Researcher: The target is a DUF2487 domain-containing protein from Bacillales: MKWVSQDIEMFLKEKQYVDTAVLPLLPVSFGDDIKQSVAMTEFISLLSVQLERQFRGRLIMLPGYAYLKSAGEESLLSGLSEWEAELKAQGFKHIFLLTSDSMWKSLEDRLEGGLIWLPSLPLEHMDENYRNSILDDQVKQLLNLFVQKWQNGE

The starting minibinder is: MSLRELERELRRVKRQAARVDRQLDRLQEKAYRDGASPADIRELEALQEQFLRNKKRIWDLKRQIRAAKAAQ

Predicted starting complex, target first:
Amino acid sequence: MKWVSQDIEMFLKEKQYVDTAVLPLLPVSFGDDIKQSVAMTEFISLLSVQLERQFRGRLIMLPGYAYLKSAGEESLLSGLSEWEAELKAQGFKHIFLLTSDSMWKSLEDRLEGGLIWLPSLPLEHMDENYRNSILDDQVKQLLNLFVQKWQNGE
Amino acid sequence: MSLRELERELRRVKRQAARVDRQLDRLQEKAYRDGASPADIRELEALQEQFLRNKKRIWDLKRQIRAAKAAQ
């Protein structure tokens, strides 16, 4: 399910079956890593679309946590903790944090949600069919990870 | 496996995963700096598969550790 009006009507009717929230983590930087931050945000945004299409019945794909890299790790952790607390309070059994920003890998032990880190691929130089094929392969790899979490969370 | 053995195995797998993680970071930096060839993309995908296998093992070990602690 997506964060759009049409899907929210179904979400409210089937809330007990939508037990998984996915929060994309979307870096914004105007520093020397601006190109990296754009590539990460673009890759995760496209991957989020494909991932939601595969699992629409059990997960809700949130709009994404857009953050300024310049804000610093402690401030960003505090903001993310508020998201995690709210999602837990709403009854989601599984919270996944989807990112290409390696900063979150070093902070993983301080996160409540399941961190899913993937390297951003340089999609801007690929034709659309090749891009979609690569994204589909990434979604298939994530399928095994989600199924494992869902089975073990029983 | 005992709780102590599970925790030791978790630390071992985390060290192995960190090695793959550093390889991914280096290759990703190269790709941003110089662009990515088809060979670079294949290497990124292979390393990502290895990273996800390690993540699955880590999550499984953490589950077993939680179960072992609950049994105490």

Modeller: All structures and outcomes here are predicted, with no measurements behind them.

Researcher: Does Q48S/F51V, in the binder's second helix, cost us anything in binding? That is, do we pay for Q48→S/F51→V?

Modeller: No, predicted binding gains greatly, and this becomes the parent. S48 keeps glutamine's contact with target P119 but leaves L118, while V51 meets target W117 as phenylalanine does. Binder L52 now reaches target L118 and L142, although binder K14 and D25 lose their salt bridges. Smaller side chains may let the helix settle closer.

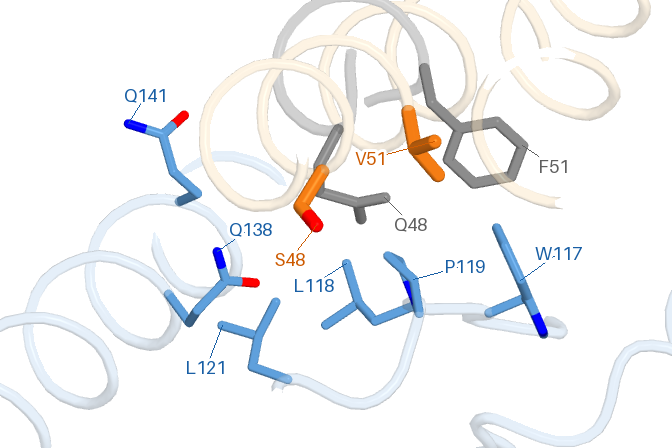
Q48→S/F51→V, with old side chains gray, new ones orange, and target residues including W117, L118 and P119 blue. In every panel, a dashed line is a polar contact in that particular model; the text follows the consensus of the predictions, so the two can differ.

Researcher: What happens to binding if we go with S48→Y/W59→S, on the same helix?

Modeller: It is predicted to get much weaker, so the parent stays. There, S48 touches target P119, and W59 lies against target F96, G114, I116, L145 and K149. The variant cannot be placed reliably, so crowding by tyrosine and lost tryptophan packing are only possible explanations.

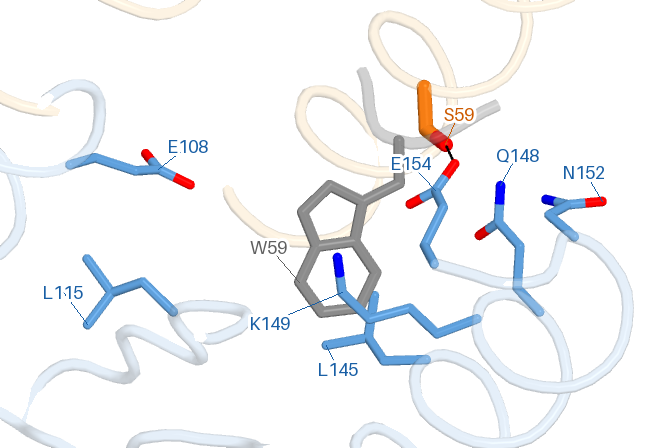
W59→S near target L145, Q148 and K149.

Researcher: Does E45→F/S48→A, also in the second helix, make the binder less effective?

Modeller: Yes, less effective in the prediction. F45 rests against target D137 and Q138, removing a negative charge beside D137, and A48 still touches target P119. These contacts don't explain the decline.

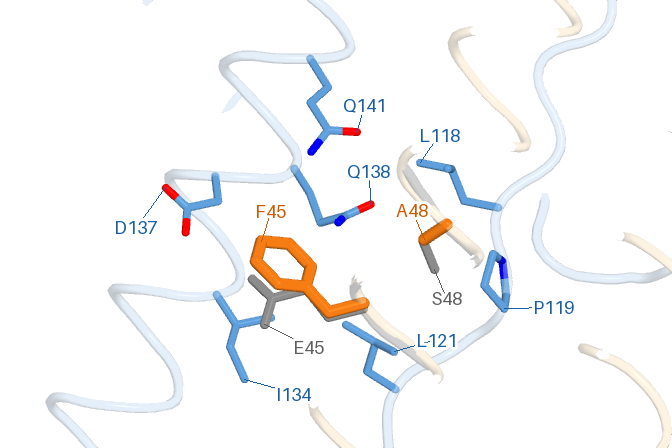
E45→F/S48→A near target P119, D137 and Q138.

Researcher: Is D21→W/K56→T better, worse or the same as the parent?

Modeller: Far worse, as modelled. In the first helix, W21 lies against target S102, K105 and W117 but gives up aspartate's salt bridge to K105. In the second, T56 keeps the backbone hydrogen bond to target Q148 but loses lysine's packing against L145 and Q148. Either loss could matter.

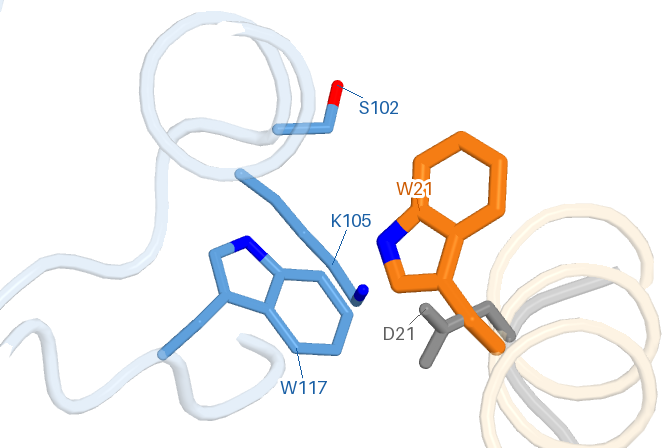
D21→W near target S102, K105 and W117.

Researcher: Does Y32→E/E45→L reduce the binder's hold on the target?

Modeller: No, the predicted hold becomes firmer, and both mutations carry forward. In the first helix, E32 hydrogen-bonds to target Q36, giving up tyrosine's contacts with A39 and S120. L45 meets target I134 and removes the acid beside D137. Trading repulsion for nonpolar contact may help, though the earlier F45 design suggests that removing the charge is no guarantee.

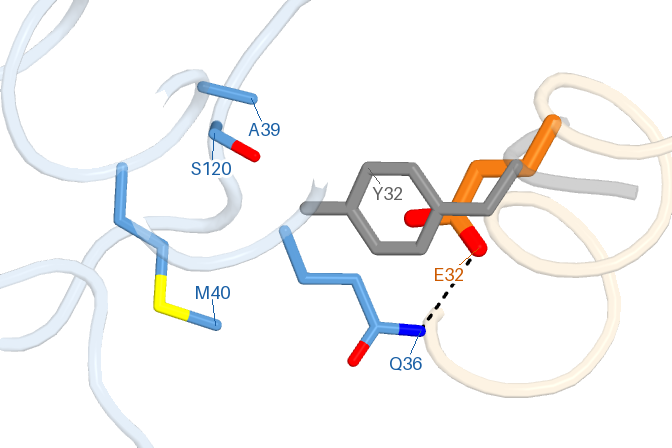
Y32→E near target Q36, A39 and S120.

Researcher: Does L24→I/A31→M, in the first helix, hold on more tightly?

Modeller: Seemingly yes; computed binding improves, making this the parent. I24 keeps leucine's contacts with target W117 and P119, while M31 reaches target P122, where alanine has no steady partner. Binder I41, L44 and L45 gain contacts along that same target loop, though binder Q28 loses one. Fuller coverage of the loop plausibly explains the gain.

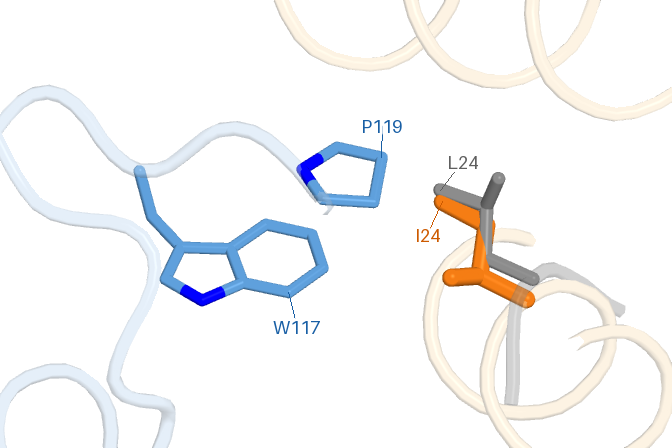
L24→I near target W117 and P119.

Researcher: Does E32→F/W59→Q cost us any binding?

Modeller: Yes, a great deal of predicted binding is lost. F32 rests on target Q36 and A39, where glutamate only grazes Q36. But Q59 retains just target K149 from tryptophan's broad footprint, and binder K56 leaves target L145. Glutamine is probably too small and polar to cover this largely hydrophobic patch.

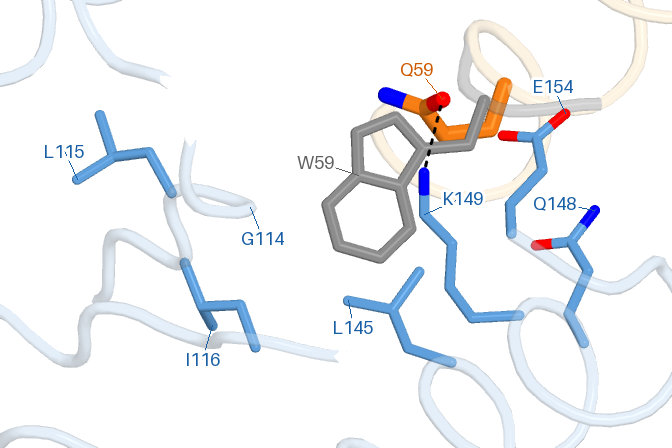
W59→Q near target I116, L145 and K149.

Researcher: What happens with M31→I/L45→I?

Modeller: Nothing really; predicted binding is roughly unchanged, and the parent stays. I31 loses methionine's contact with target P122, while I45 meets target L121 and I134 just as leucine does. That suggests the methionine contact is dispensable here.

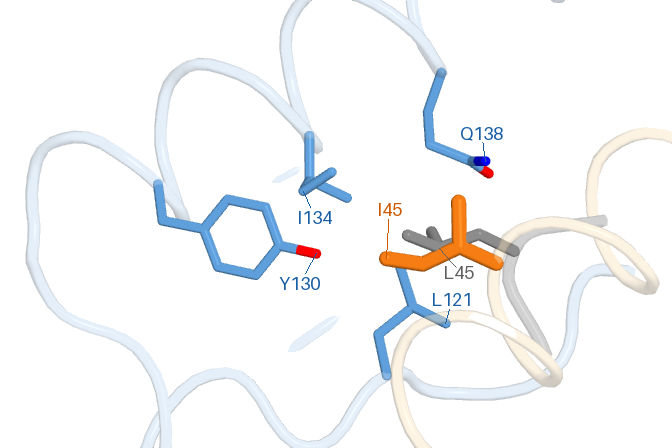
L45→I near target L121 and I134.

Researcher: Does I24→L/W59→R render the binder less effective?

Modeller: Yes, it is predicted to be far less effective. L24 still touches target W117 and P119, but binder M31 and I41 lose target P122. R59 lies along target Q148 and K149, abandoning F96, G114, I116 and L145. A flexible, charged side chain seems a poor substitute for the flat indole ring.

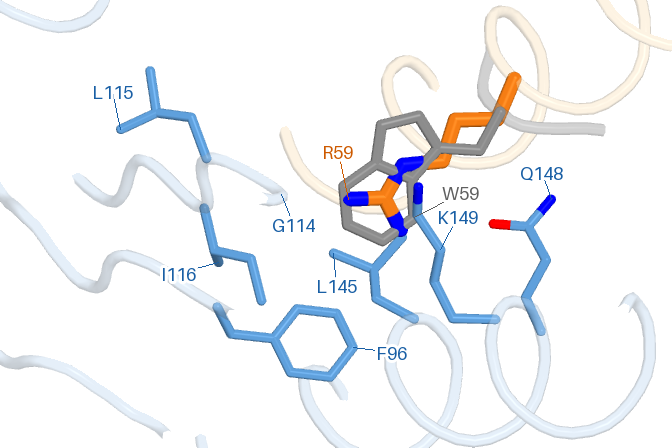
W59→R near target F96, Q148 and K149.

Researcher: How does D21→W/W59→Y compare with the parent: better, worse or the same?

Modeller: Much worse in predicted binding. W21 again trades the salt bridge with target K105 for packing. Y59 keeps target L145 and K149 but misses F96, G114 and I116. Since D21→W also appears in an earlier large decline, tyrosine's share is unclear.

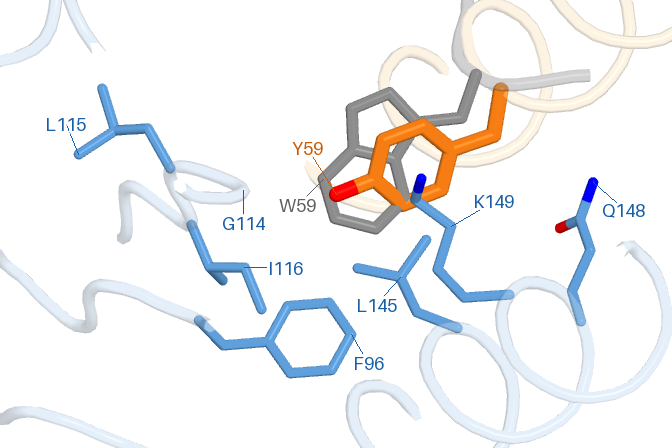
W59→Y near target F96, L145 and K149.

Researcher: Does A36→G/W59→R reduce the hold?

Modeller: Yes, the modelled hold is sharply reduced. G36, in the loop between the binder's helices, loses alanine's contact with target P122, and binder I41 loses that partner too. R59 hydrogen-bonds to the backbone of target L145, but leaves the hydrophobic patch and puts positive charge beside K149. The new bond apparently cannot compensate.

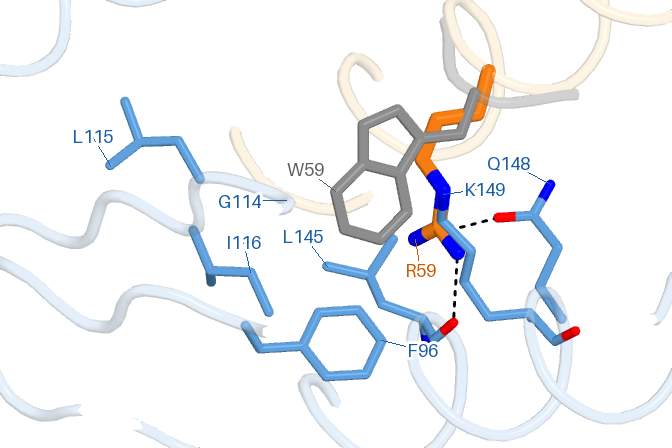
W59→R near target L145, Q148 and K149.

Researcher: Does S48→V/K55→V, in the second helix, grip more tightly?

Modeller: Seemingly not; its predicted grip loosens. V48 touches target P119 as serine does. V55 stays against target L145 but loses lysine's salt bridge to E108 and hydrogen bond to the L115 backbone. Valine's side chain can make neither, which likely contributes.

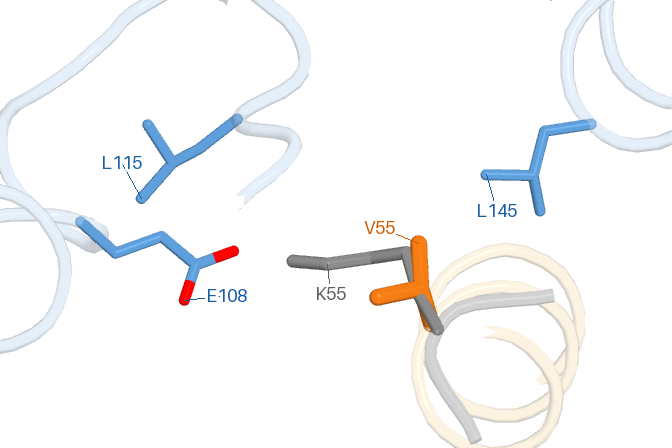
K55→V near target E108, L115 and L145.

Researcher: Is there a cost to L45→K/E49→W, on that same helix?

Modeller: No cost; predicted binding holds, and the parent is retained. K45 loses leucine's contact with target L121 but keeps I134 and forms a salt bridge with D137. W49 meets target Q141, as glutamate does. The charge pair may offset the lost packing, while the larger ring finds no new partner.

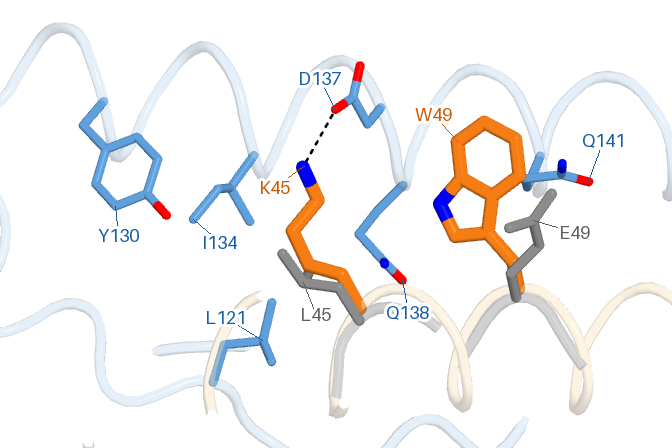
L45→K/E49→W near target I134, D137 and Q141.

Researcher: What happens to binding with L45→I/W59→F?

Modeller: It gets weaker in the prediction. Both new side chains keep the same target partners, so the contacts alone don't explain it. Because L45→I also appears in a design with unchanged predicted binding, phenylalanine is the likelier cause, perhaps filling the patch less completely than tryptophan.

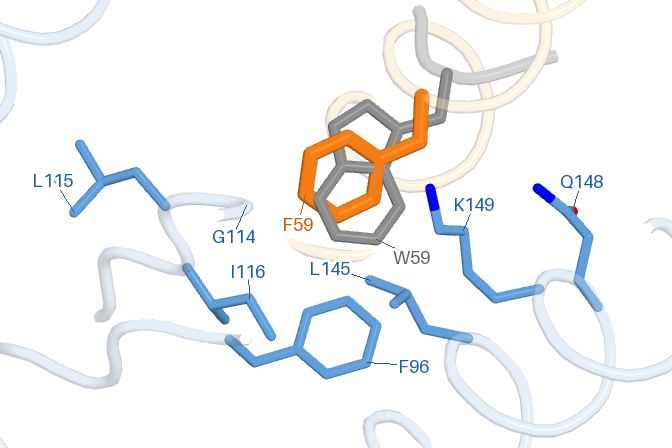
W59→F near target F96, I116 and L145.

Researcher: Does K55→W/W59→R make the binder less effective?

Modeller: Yes, far less effective, as computed. W55 keeps a hydrogen bond to the target L115 backbone and touches I116 and L145, but the E108 salt bridge is gone. R59 contacts only target K149, a like charge, and binder K56, R63 and R66 lose interactions too. A tryptophan one turn away apparently cannot stand in for W59.

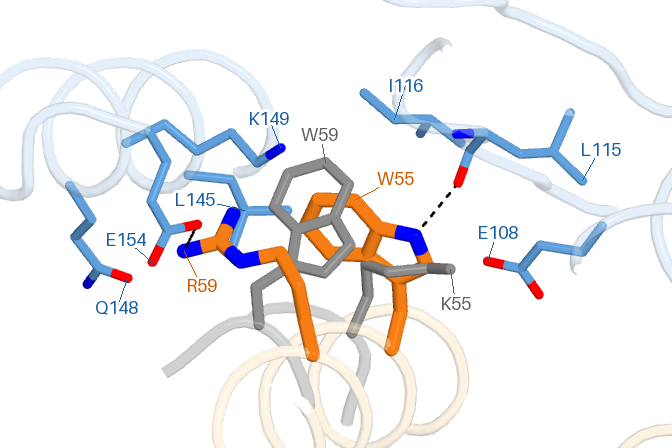
K55→W/W59→R near target E108, L115 and K149.

Researcher: Is E32→R/W59→M better than the parent, worse or the same?

Modeller: Worse, by prediction. R32 makes fuller contact with target Q36 than glutamate does, but M59 only brushes target L145 and Q148, leaving most of tryptophan's patch uncovered. Hydrophobicity alone seems insufficient there.

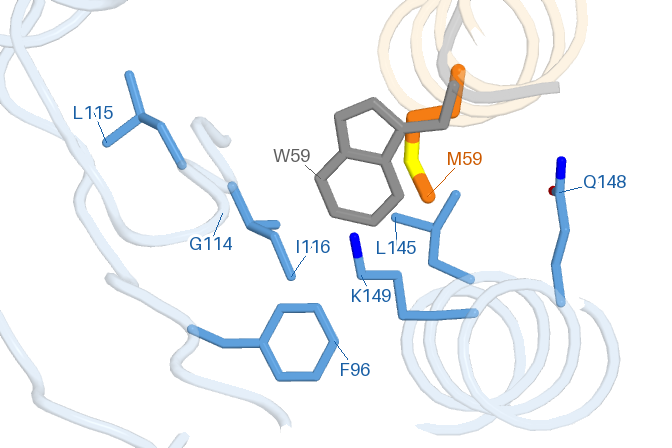
W59→M near target L145 and Q148.

Researcher: Does S48→A/K55→W weaken the hold on the target?

Modeller: Yes, the expected hold is greatly reduced. A48 keeps target P119. W55 spreads over target E108, L115, W117 and L145 but makes neither of lysine's polar bonds. New salt bridges from binder K62 to target E108 and D109 don't rescue it. Bulk probably cannot replace lysine's bonds, though alanine may share the blame.

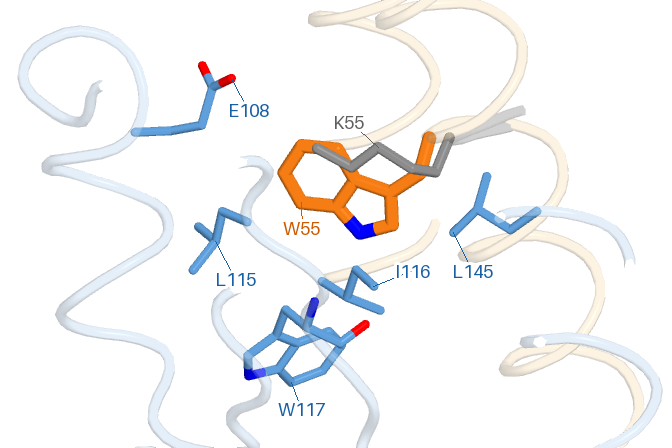
K55→W near target E108, L115 and W117.

Researcher: Does Q28→M/W59→E hold on more tightly?

Modeller: Seemingly not; the modelled grip loosens. In the first helix, M28 only skims target P119 and S120, like glutamine. E59 forms a salt bridge with target K149, but sits near the negative E108 and gives up the hydrophobic patch. Those penalties probably outweigh the new charge pair.

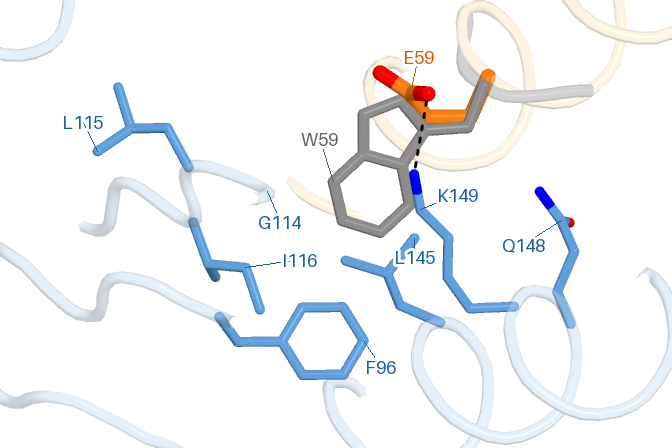
W59→E near target F96, L145 and K149.

Researcher: Which design ranks highest overall?

Modeller: The one carrying L24→I/A31→M/Y32→E/E45→L/Q48→S/F51→V, which is predicted to bind far better than the start: MSLRELERELRRVKRQAARVDRQIDRLQEKMERDGASPADIRELLALSEQVLRNKKRIWDLKRQIRAAKAAQ

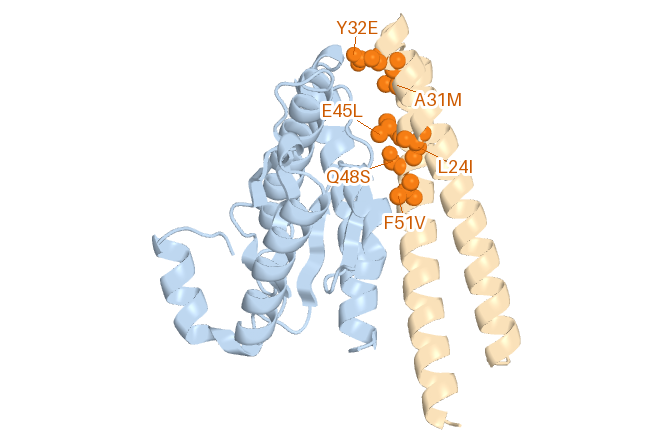
The whole final complex, with the target pale blue, the binder pale orange and side chains that differ from the start as orange spheres.

Researcher: What does this target want from a binder?

Modeller: The predictions favor tryptophan at binder position 59, covering target F96, G114, I116, L145 and K149. Every design replacing it falls behind, whether the substitute is polar, charged, aliphatic or a smaller aromatic. They also favor lysine at 55, bonding to target E108 and the L115 backbone, and aspartate at 21, paired with target K105. Lysine at 56, lying along target L145 and Q148, appears worth keeping.

In the middle of the interface, they favor serine at 48 with valine at 51, a compact pair that seems to let binder L52 reach target L118 and L142. Nonpolar side chains at binder positions 24, 31, 36, 41 and 44 cover target W117 and the loop from P119 to P122. At 45, leucine, isoleucine and lysine all reach target I134 and appear acceptable.

They disfavor designs that trade the salt bridges at 21 or 55 for nonpolar packing, or that replace serine at 48, and an acid facing target D137 is probably best avoided. Because the mutations come in pairs, each single-position preference remains an inference, with W59 the best supported.